Editing a minibinder against a bacterial HhH-GPD protein

The target is a bacterial HhH-GPD domain-containing protein.

Target sequence: MKTDKQKAIAKAVLERYPESYSEMLGIDLAKNTPAPLFQWLNCALLMSARISASQAQRAAGALFTAGFTTPDKMAKTNWDERVKVLNKNGYARYDESTARYIADTTAKLKEDYGGDLRKLREEAGHDPEAERKLLKEFKGIGDVGADIFLREVQTAWDELYPFVDSRAAKAAENLGLDPAPKALSRLANGPGELARLLTGLVQTDLDNAGNDILKAAA

Starting binder sequence: NDGDDAFKDSEEIIRKIRAILEKHRGRSDEELIDYALAEGGFAEEDAFFVVFMTTVYYENLFQ

Structure prediction before any mutation:
């Protein structure tokens, strides 16, 4: 596929999906300050944990559901109080393992990095592979969570740019784009727009909007 | 594969939270969480995700 055609496809993706996930939440990663970075790490954790929770639910979900809904087990845990609050609002279930990951993430960040993920970047020597390794030491951050985090943090951490994770690369291939990081970076104006493009490529896949995008690019 | 549906659900939840919170500007964070849970029609297993993302949105765009 010629470069002009690929640029037209990228433009169509960005017109349909103009915001990255962090931007949808008002998180300004470009500031490279502790609070946005921490918020985004937890968002990436929760977004990846929803994937992990879905997969785990198929493999082991009966045990969690039984523990959540049986009166005897609920009466023996503080979770019974939490479930009652959620039930007041029409929610009978609560994923405590995900909430525990947020608490553990907060504690580890404070203990190991003084509450500041930029110190994780420094300990990694601004090396993308080392940054990924250190991120995955947080409970609940696996390959998917690290991918979600790094995809957008390339806006602030220039050693990452151009970063393209495997999910975004797959989405690019599904639209007939060259998935190589340098090739995709040529379709975007800098790391912020690359993060928006990659997010939009994944959203195109999830919405099954590939034919609509190709039509708009014509 | 199975992860693709989870990503789609996360995006849809975030967009719906944004719409609900914008409708109720001027309310406290506790009230906005109640509105998100009452009006959103979210699945039960998503309640913590909704509460957390509502809090992030409030802190960044309503403060």
């Amino acid at each position: 596929m010629k470069t002009d055609k690929q640029k037209a496809i990228a433009k169509a993706v960005l017109e349909r999906y103009p915001e990255s996930y962090s931007e949808m939440l008002g998180i300004d990663l470009a500031k490279n300050t502790p609070a946005p970075l921490f918020q985004w790490l937890n968002c990436a954790l929760l977004m990846s944990a929803r994937i992990s929770a879905s997969q785990a639910q198929r493999a082991a979900g009966a045990l969690f559901t039984a523990g959540f809904t049986t009166p005897d087990k609920m009466a023996k845990t503080n979770w019974d109080e939490r479930v009652k609050v959620l039930n007041k609002n029409g929610y009978a279930r609560y994923d405590e393992s995900t909430a525990r990951y947020i608490a553990d993430t907060t504690a580890k960040l404070k203990e190991d990095y003084g509450g500041d993920l930029r110190k994780l970047r420094e300990e990694a020597g601004h090396d993308p592979e080392a940054e990924r390794k250190l991120l995955k030491e947080f409970k609940g951050i696996g390959d998917v969570g690290a991918d979600i985090f790094l995809r957008e943090v390339q806006t602030a951490w220039d050693e990452l740019y151009p970063f393209v994770d495997s999910r975004a690369a797959k989405a690019a291939e599904n639209l007939g784009l060259d998935p190589a990081p340098k090739a995709l970076s040529r379709l975007a104006n800098g790391p912020g727009e690359l993060a928006r493009l990659l997010t939009g490529l994944v959203q195109t896949d999830l919405d099954n909007a590939g034919n609509d995008i190709l039509k708009a690019a014509a | 594969n199975d992860g693709d549906d989870a990503f789609k659900d996360s995006e849809e939840i975030i967009r719906k939270i944004r719409a609900i919170l914008e409708k109720h500007r001027g309310r406290s964070d506790e009230e906005l969480i109640d509105y998100a849970l009452a009006e959103g029609g979210f699945a039960e297993e998503d309640a913590f995700f909704v509460v957390f993302m509502t809090t992030v949105y409030y802190e960044n765009l309503f403060q």

All structures and binding outcomes here are computer predictions, not measurements.

Does changing the binder's Glu44 to Asp and Phe52 to Pro give a stronger binder than the starting sequence? No, it is predicted to be weaker. In helix 3, Glu44 rests on target Tyr91, and Phe52 lies against target Asn42, Leu46 and Ile102. The variant cannot be placed reliably. Proline removes an aromatic ring and tends to break helices, so it is the likelier culprit, though the edits come together.

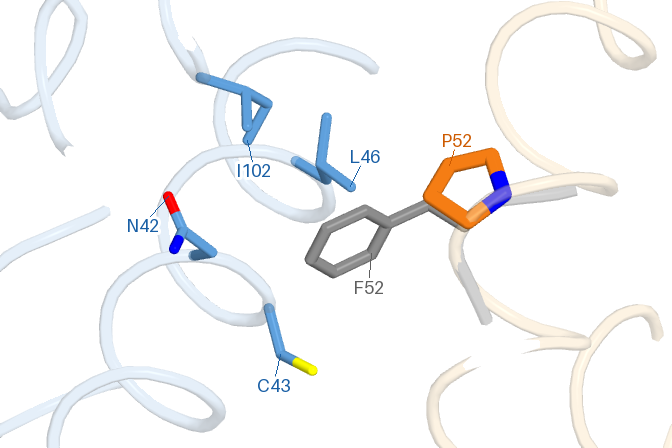
Phe52 to Pro, overlaid on the earlier pose, with the old side chain gray, the new one orange and target Asn42, Leu46 and Ile102 blue. Here and below, any dashes link polar atoms that lie close in one sampled model; the description keeps to bonds found in a majority of the models.

How should Asp4 to Ser with Phe7 to Glu rank against the parent sequence, meaning the best design so far? About level in predicted binding, so neither edit is kept. In the binder's opening loop, Ser4 gives up a salt bridge to target Arg167. In helix 1, Glu7 loses the ring's contacts with target Ile51 and Leu206 but pairs with target Arg151. The gains and losses may cancel.

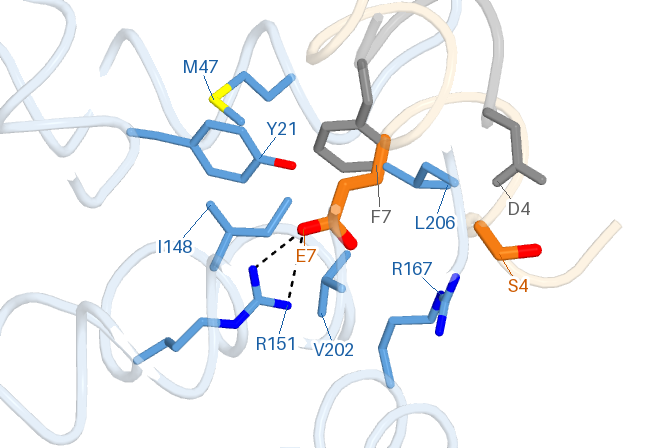
Phe7 to Glu and Asp4 to Ser, with target Ile148, Arg151, Arg167 and Leu206.

Should Leu37 to Val bind worse than the parent sequence? Yes, the prediction is worse. Leu37, in binder helix 2, leans on target Asn89 and Tyr91, while the variant has no dependable pose. Valine is shorter and less comfortable in a helix, so either reach or helix stability could be at fault.

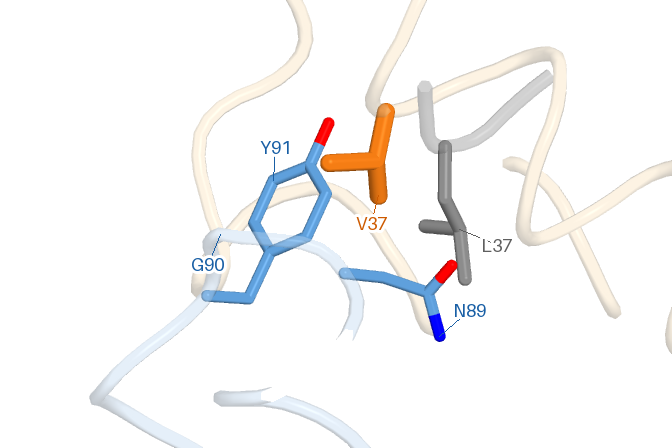
Leu37 to Val, overlaid on the earlier pose, with target Asn89, Gly90 and Tyr91.

In what direction, if any, would Ile13 to Asp with Val56 to Ser move binding? Downward, by prediction. Binder Ile13 only grazes target Arg50, while Val56 in helix 3 meets target Ile27. The variant's placement is uncertain, but both edits make a greasy side chain polar, which could cost packing at the interface or within the binder.

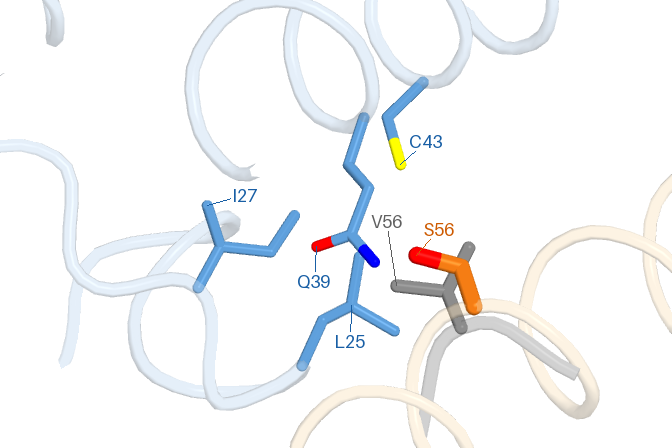
Val56 to Ser, overlaid on the earlier pose, with target Leu25, Ile27 and Gln39.

Is a variant with Phe7 to Glu and Asp9 to Arg a stronger binder? Yes, it is predicted to be stronger, and it becomes the parent sequence. Where Phe7 offered only nonpolar packing, Glu7 hydrogen bonds to target Tyr21 and forms a salt bridge with target Arg151. Nearby in helix 1, Arg9 loses the aspartate's bridge to target Arg50 and finds no lasting partner. The glutamate looks well matched, but it brought no net gain alongside Ser4, so the credit belongs to the pair.

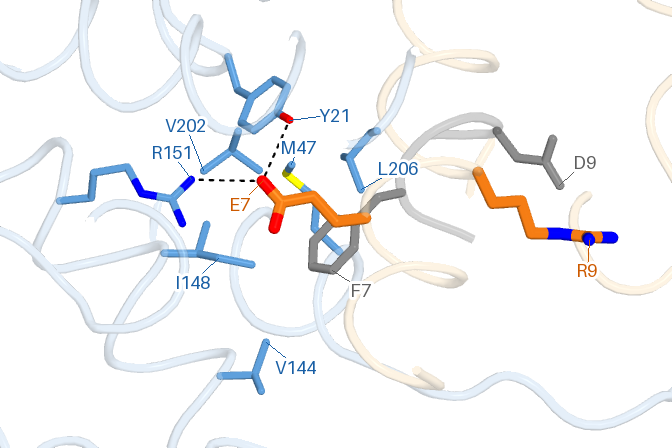
Phe7 to Glu and Asp9 to Arg, with target Tyr21, Arg151 and Leu206.

Where does Ile14 to Met with Glu30 to Arg rank against this new parent sequence? The prediction puts them level. Met14 in helix 1 keeps the isoleucine's contacts with target Met24 and Leu25 and also reaches Tyr21 and Met47. Arg30 gives a previously unengaged helix 2 position a salt bridge to target Glu81. The added contacts bring no clear benefit, and the edits are set aside.

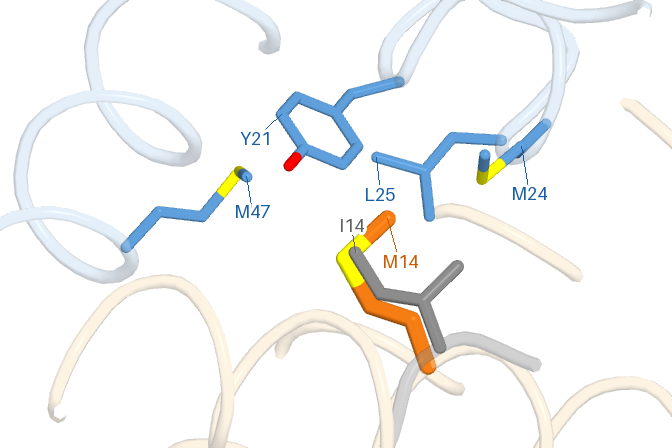
Ile14 to Met, with target Tyr21, Met24, Leu25 and Met47.

Should we expect Arg18 to Lys with Leu37 to Asn to bind worse? Yes, the prediction is far worse. Arg18 in helix 1 pairs with target Glu19 and lies against target Met24, and lysine keeps the charge but not the reach. Binder Leu37 has no stable target contact in this parent sequence, so asparagine may instead disturb the binder's fold. With no reliable pose, neither explanation is settled.

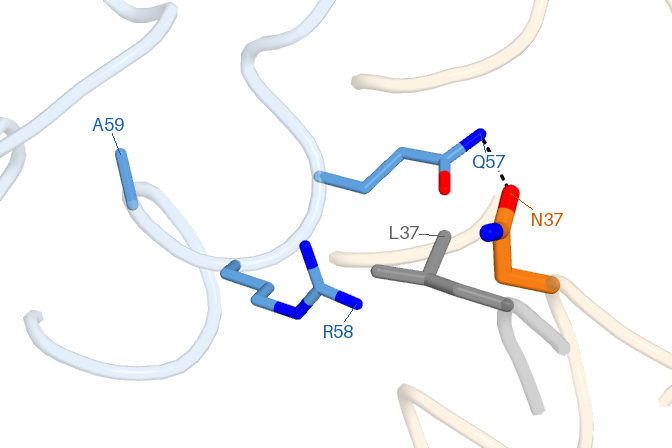
Leu37 to Asn, with target Gln57, Arg58 and Ala59.

Which way would Asp29 to Glu with Tyr57 to Met move binding? Upward in the prediction, and both edits are carried forward. In helix 2, the longer Glu29 reaches a salt bridge with target Arg82 that aspartate did not make. In helix 3, Met57 stays on target Leu25 but drops the tyrosine's contact with Met24. Binder Arg15 also gains a bridge to target Asp207. Better charge pairing or a more pliable nonpolar side chain could help, and this step does not separate them.

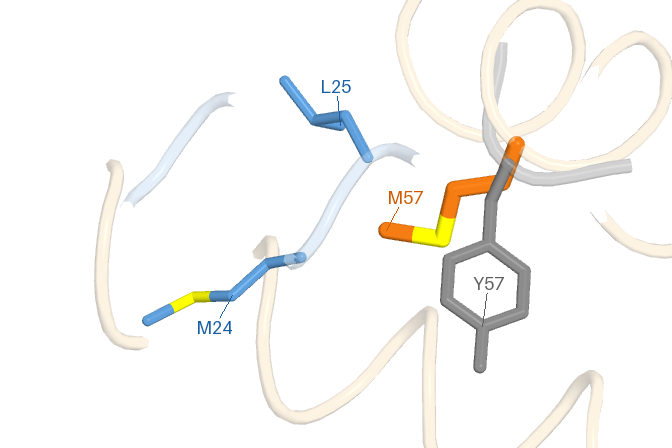
Tyr57 to Met, with target Met24 and Leu25.

Does Phe48 to Ile make a stronger binder? No, it is predicted to be equivalent, and Phe48 stays. This helix 3 ring touches target Leu46, Ala60 and Leu63, whereas isoleucine retains only Ala60. A smaller hydrophobic side chain appears to be enough here.

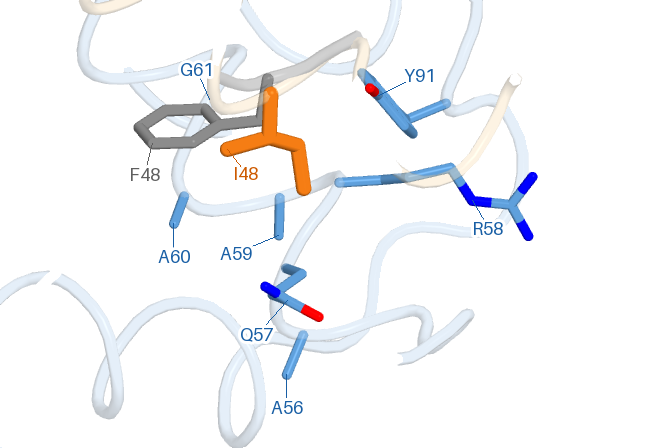
Phe48 to Ile, with target Gln57, Ala60 and Gly61.

How should Glu11 to Val rank against the parent sequence? Far above it in predicted binding, so the edit is kept. Glu11 in helix 1 sits against target Tyr21 and Gln203, with its negative charge close to that of target Asp207. Valine preserves the packing, adds target Leu206 and carries no charge. As a lone edit it earns the credit, probably by relieving repulsion and fitting a partly nonpolar site.

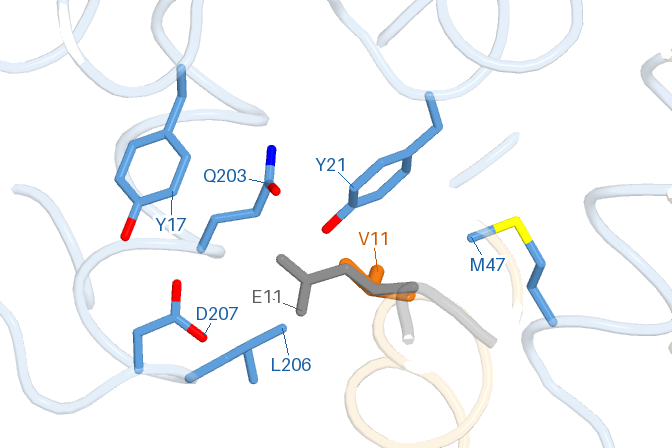
Glu11 to Val, with target Tyr21, Gln203, Leu206 and Asp207.

Would Gly3 to Ser with Glu30 to Asp bind worse? No, the prediction is about the same, and the parent sequence stands. Neither the binder's loop position 3 nor its helix 2 position 30 holds a lasting target contact before or after, which fits the lack of effect.

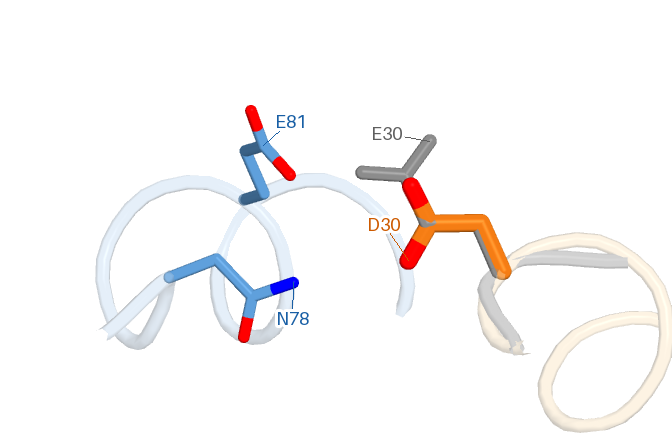
Glu30 to Asp, with the old binder overlaid on the new pose beside target Asn78 and Glu81.

In what direction, if any, would Glu7 to Trp with Met53 to Lys move binding? Sharply downward, by prediction. In the parent sequence, Glu7 hydrogen bonds to target Tyr21 and pairs with target Arg151 and Arg167, while Met53 in helix 3 nestles among target Leu25, Cys43 and Leu46. The variant finds no trustworthy placement. Tryptophan cannot make those salt bridges, and lysine would bring a charge into a greasy patch, so either edit could account for the drop.

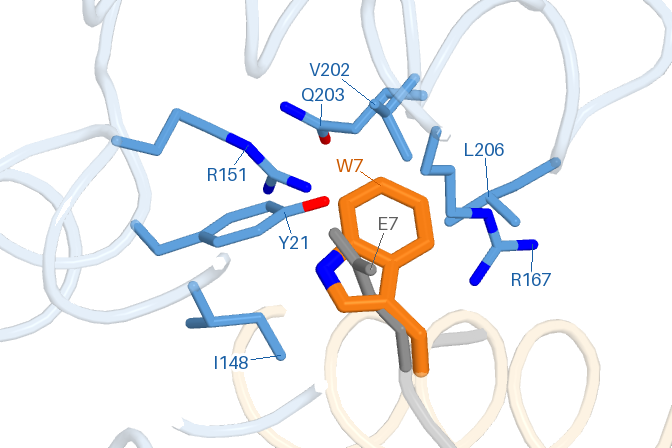
Glu7 to Trp, overlaid on the earlier pose, with target Tyr21, Arg151 and Arg167.

Is the Glu45 to Val variant a stronger binder? No, it is predicted to be equivalent, and Glu45 remains. Near the start of helix 3, the side chain trades contact with target Ala53 for target Ile51. Binder Asp34 also picks up a salt bridge with target Lys88, without a visible payoff.

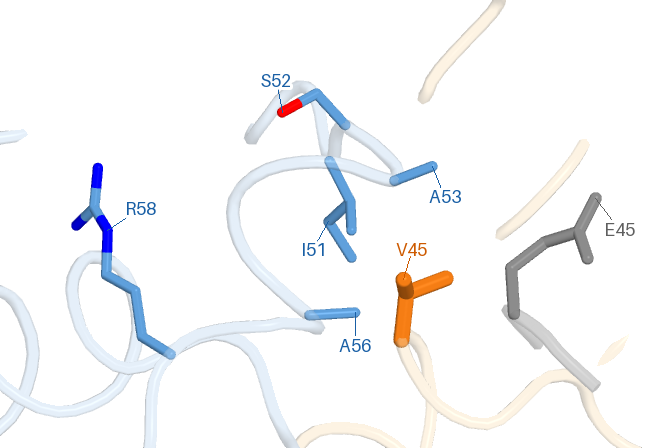
Glu45 to Val, with target Ile51, Ala53 and Arg58.

How does Ala6 to Gly with Glu45 to Arg rank against the parent sequence? Level in predicted binding, so neither edit is carried forward. In helix 1, glycine loses the alanine's contact with target Ser48 and only brushes target Met47 and Ala49. Arg45, like the valine before it, settles on target Ile51 instead of Ala53. That even a reversed charge is tolerated suggests the target asks little of position 45.

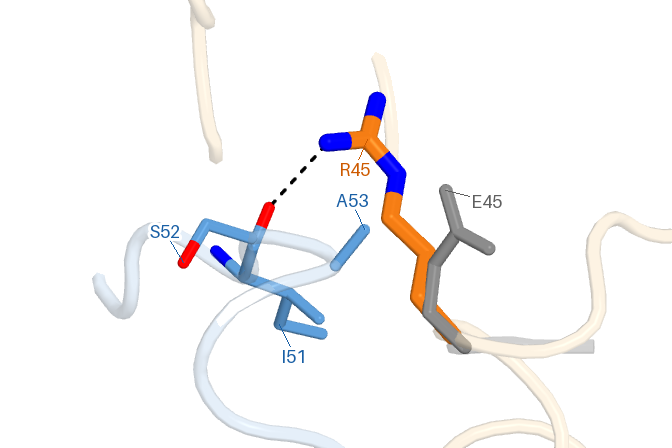
Glu45 to Arg, with the old binder overlaid on the new pose beside target Ile51, Ser52 and Ala53.

Should Asp4 to Leu with Glu29 to Leu bind worse? No, it is expected to bind about the same, and the parent sequence is retained. By now binder Asp4 has no regular partner, and Glu29 merely skims target Thr65, its bridge to Arg82 gone. In a shifted pose, Leu4 grazes target Arg50 and Leu29 rests on Thr65. Neither acid seems to contribute much, and the leucines apparently add little.

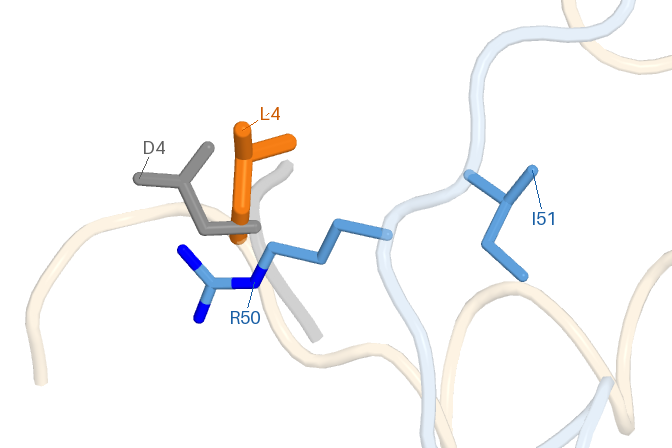
Asp4 to Leu, with target Arg50 and Ile51.

Which way, if any, would Glu45 to Asp with Glu59 to Asp move binding? Predicted binding stays put, and both glutamates remain. Asp45 swaps contact with target Ala53 for a salt bridge to target Arg58. At the other end of helix 3, the shorter Asp59 loses a hydrogen bond to target Gln39 and hardly reaches target Thr69. The changes may offset each other, or both may be minor.

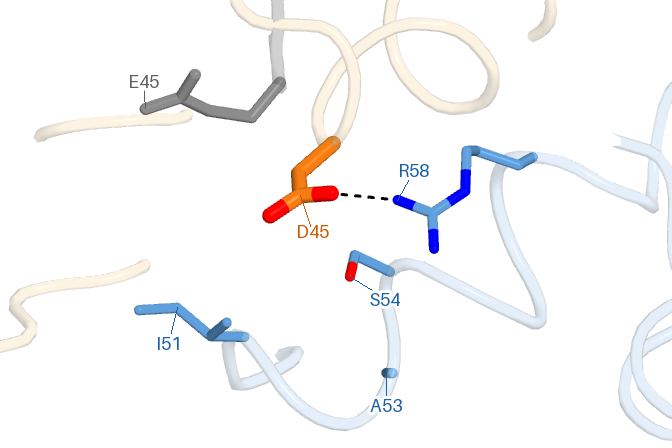
Glu45 to Asp, with target Ile51, Ala53 and Arg58.

Does Asp5 to Leu with Val56 to Arg give a stronger binder? No, it is predicted to be weaker. In the opening loop, Leu5 forfeits a salt bridge to target Arg167. Arg56 leaves the valine's partner, target Ile27, for target Gln39, and the binder shifts, making new contacts with target Leu206. Both variants with a polar residue at position 56 fare worse, which hints at a nonpolar preference, though each carries a second edit.

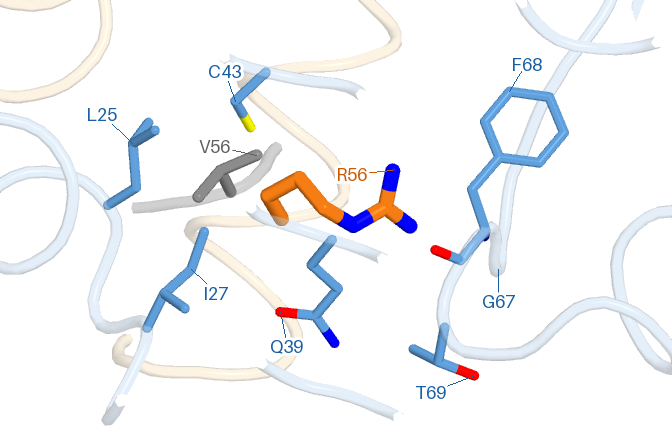
Val56 to Arg, with target Leu25, Ile27 and Gln39.

How should Asp4 to Ser alone rank against the parent sequence? Level with it in the prediction, so Asp4 stays. Neither side chain keeps hold of the target from this loop position. Target Arg167 is already paired with binder Asp5 and Glu7, which may be why this charge is dispensable.

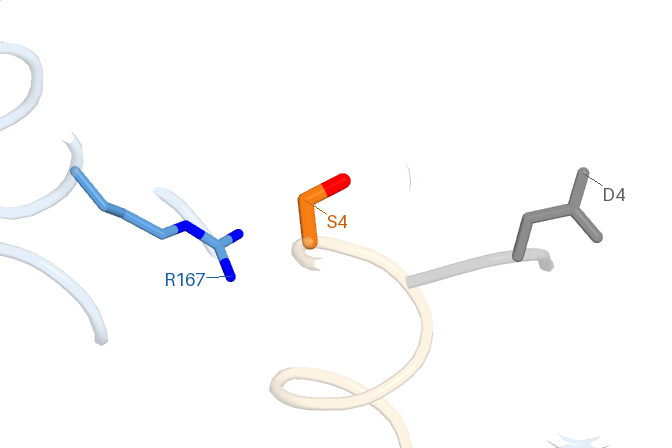
Asp4 to Ser, with the old binder overlaid on the new pose beside target Arg167.

The best design overall carries Phe7 to Glu, Asp9 to Arg, Glu11 to Val, Asp29 to Glu and Tyr57 to Met. It is predicted to bind far better than the starting sequence, with a confidently modelled interface.

Final binder sequence: NDGDDAEKRSVEIIRKIRAILEKHRGRSEEELIDYALAEGGFAEEDAFFVVFMTTVMYENLFQ

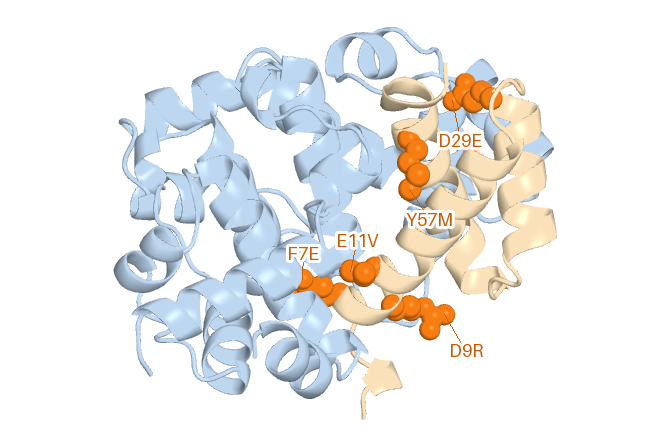
The whole final complex, with the target pale blue, the binder pale orange and the side chains that differ from the start as orange spheres.

The predictions favor a binder that holds this target through helices 1 and 3. The clearest preference is at binder position 11, where a small nonpolar side chain meets target Tyr21, Gln203 and Leu206. Around it, the favored design matches the target's charges: Glu7 pairs with target Arg151 and Arg167, Asp5 with target Arg167, Arg15 with target Asp207, and Arg18 with target Glu19. Binder Ile14, Phe49, Phe52, Met53, Val56 and Met57 supply hydrophobic cover for the patch around target Leu25, Ile27, Leu46 and Met47, though none of these is tested alone. Binder positions 4, 30 and 45 accept varied side chains, and position 48 does as well with isoleucine as with phenylalanine.

The predictions argue against an acid at binder position 11, beside target Asp207, and against replacing binder Leu37 with valine. With less certainty, because the edits come in pairs, they also discourage proline in helix 3, polar or charged residues at positions 37, 53 and 56, and giving up Glu7 or Arg18. An extra salt bridge at the edge of the interface is not by itself a reason to expect tighter binding.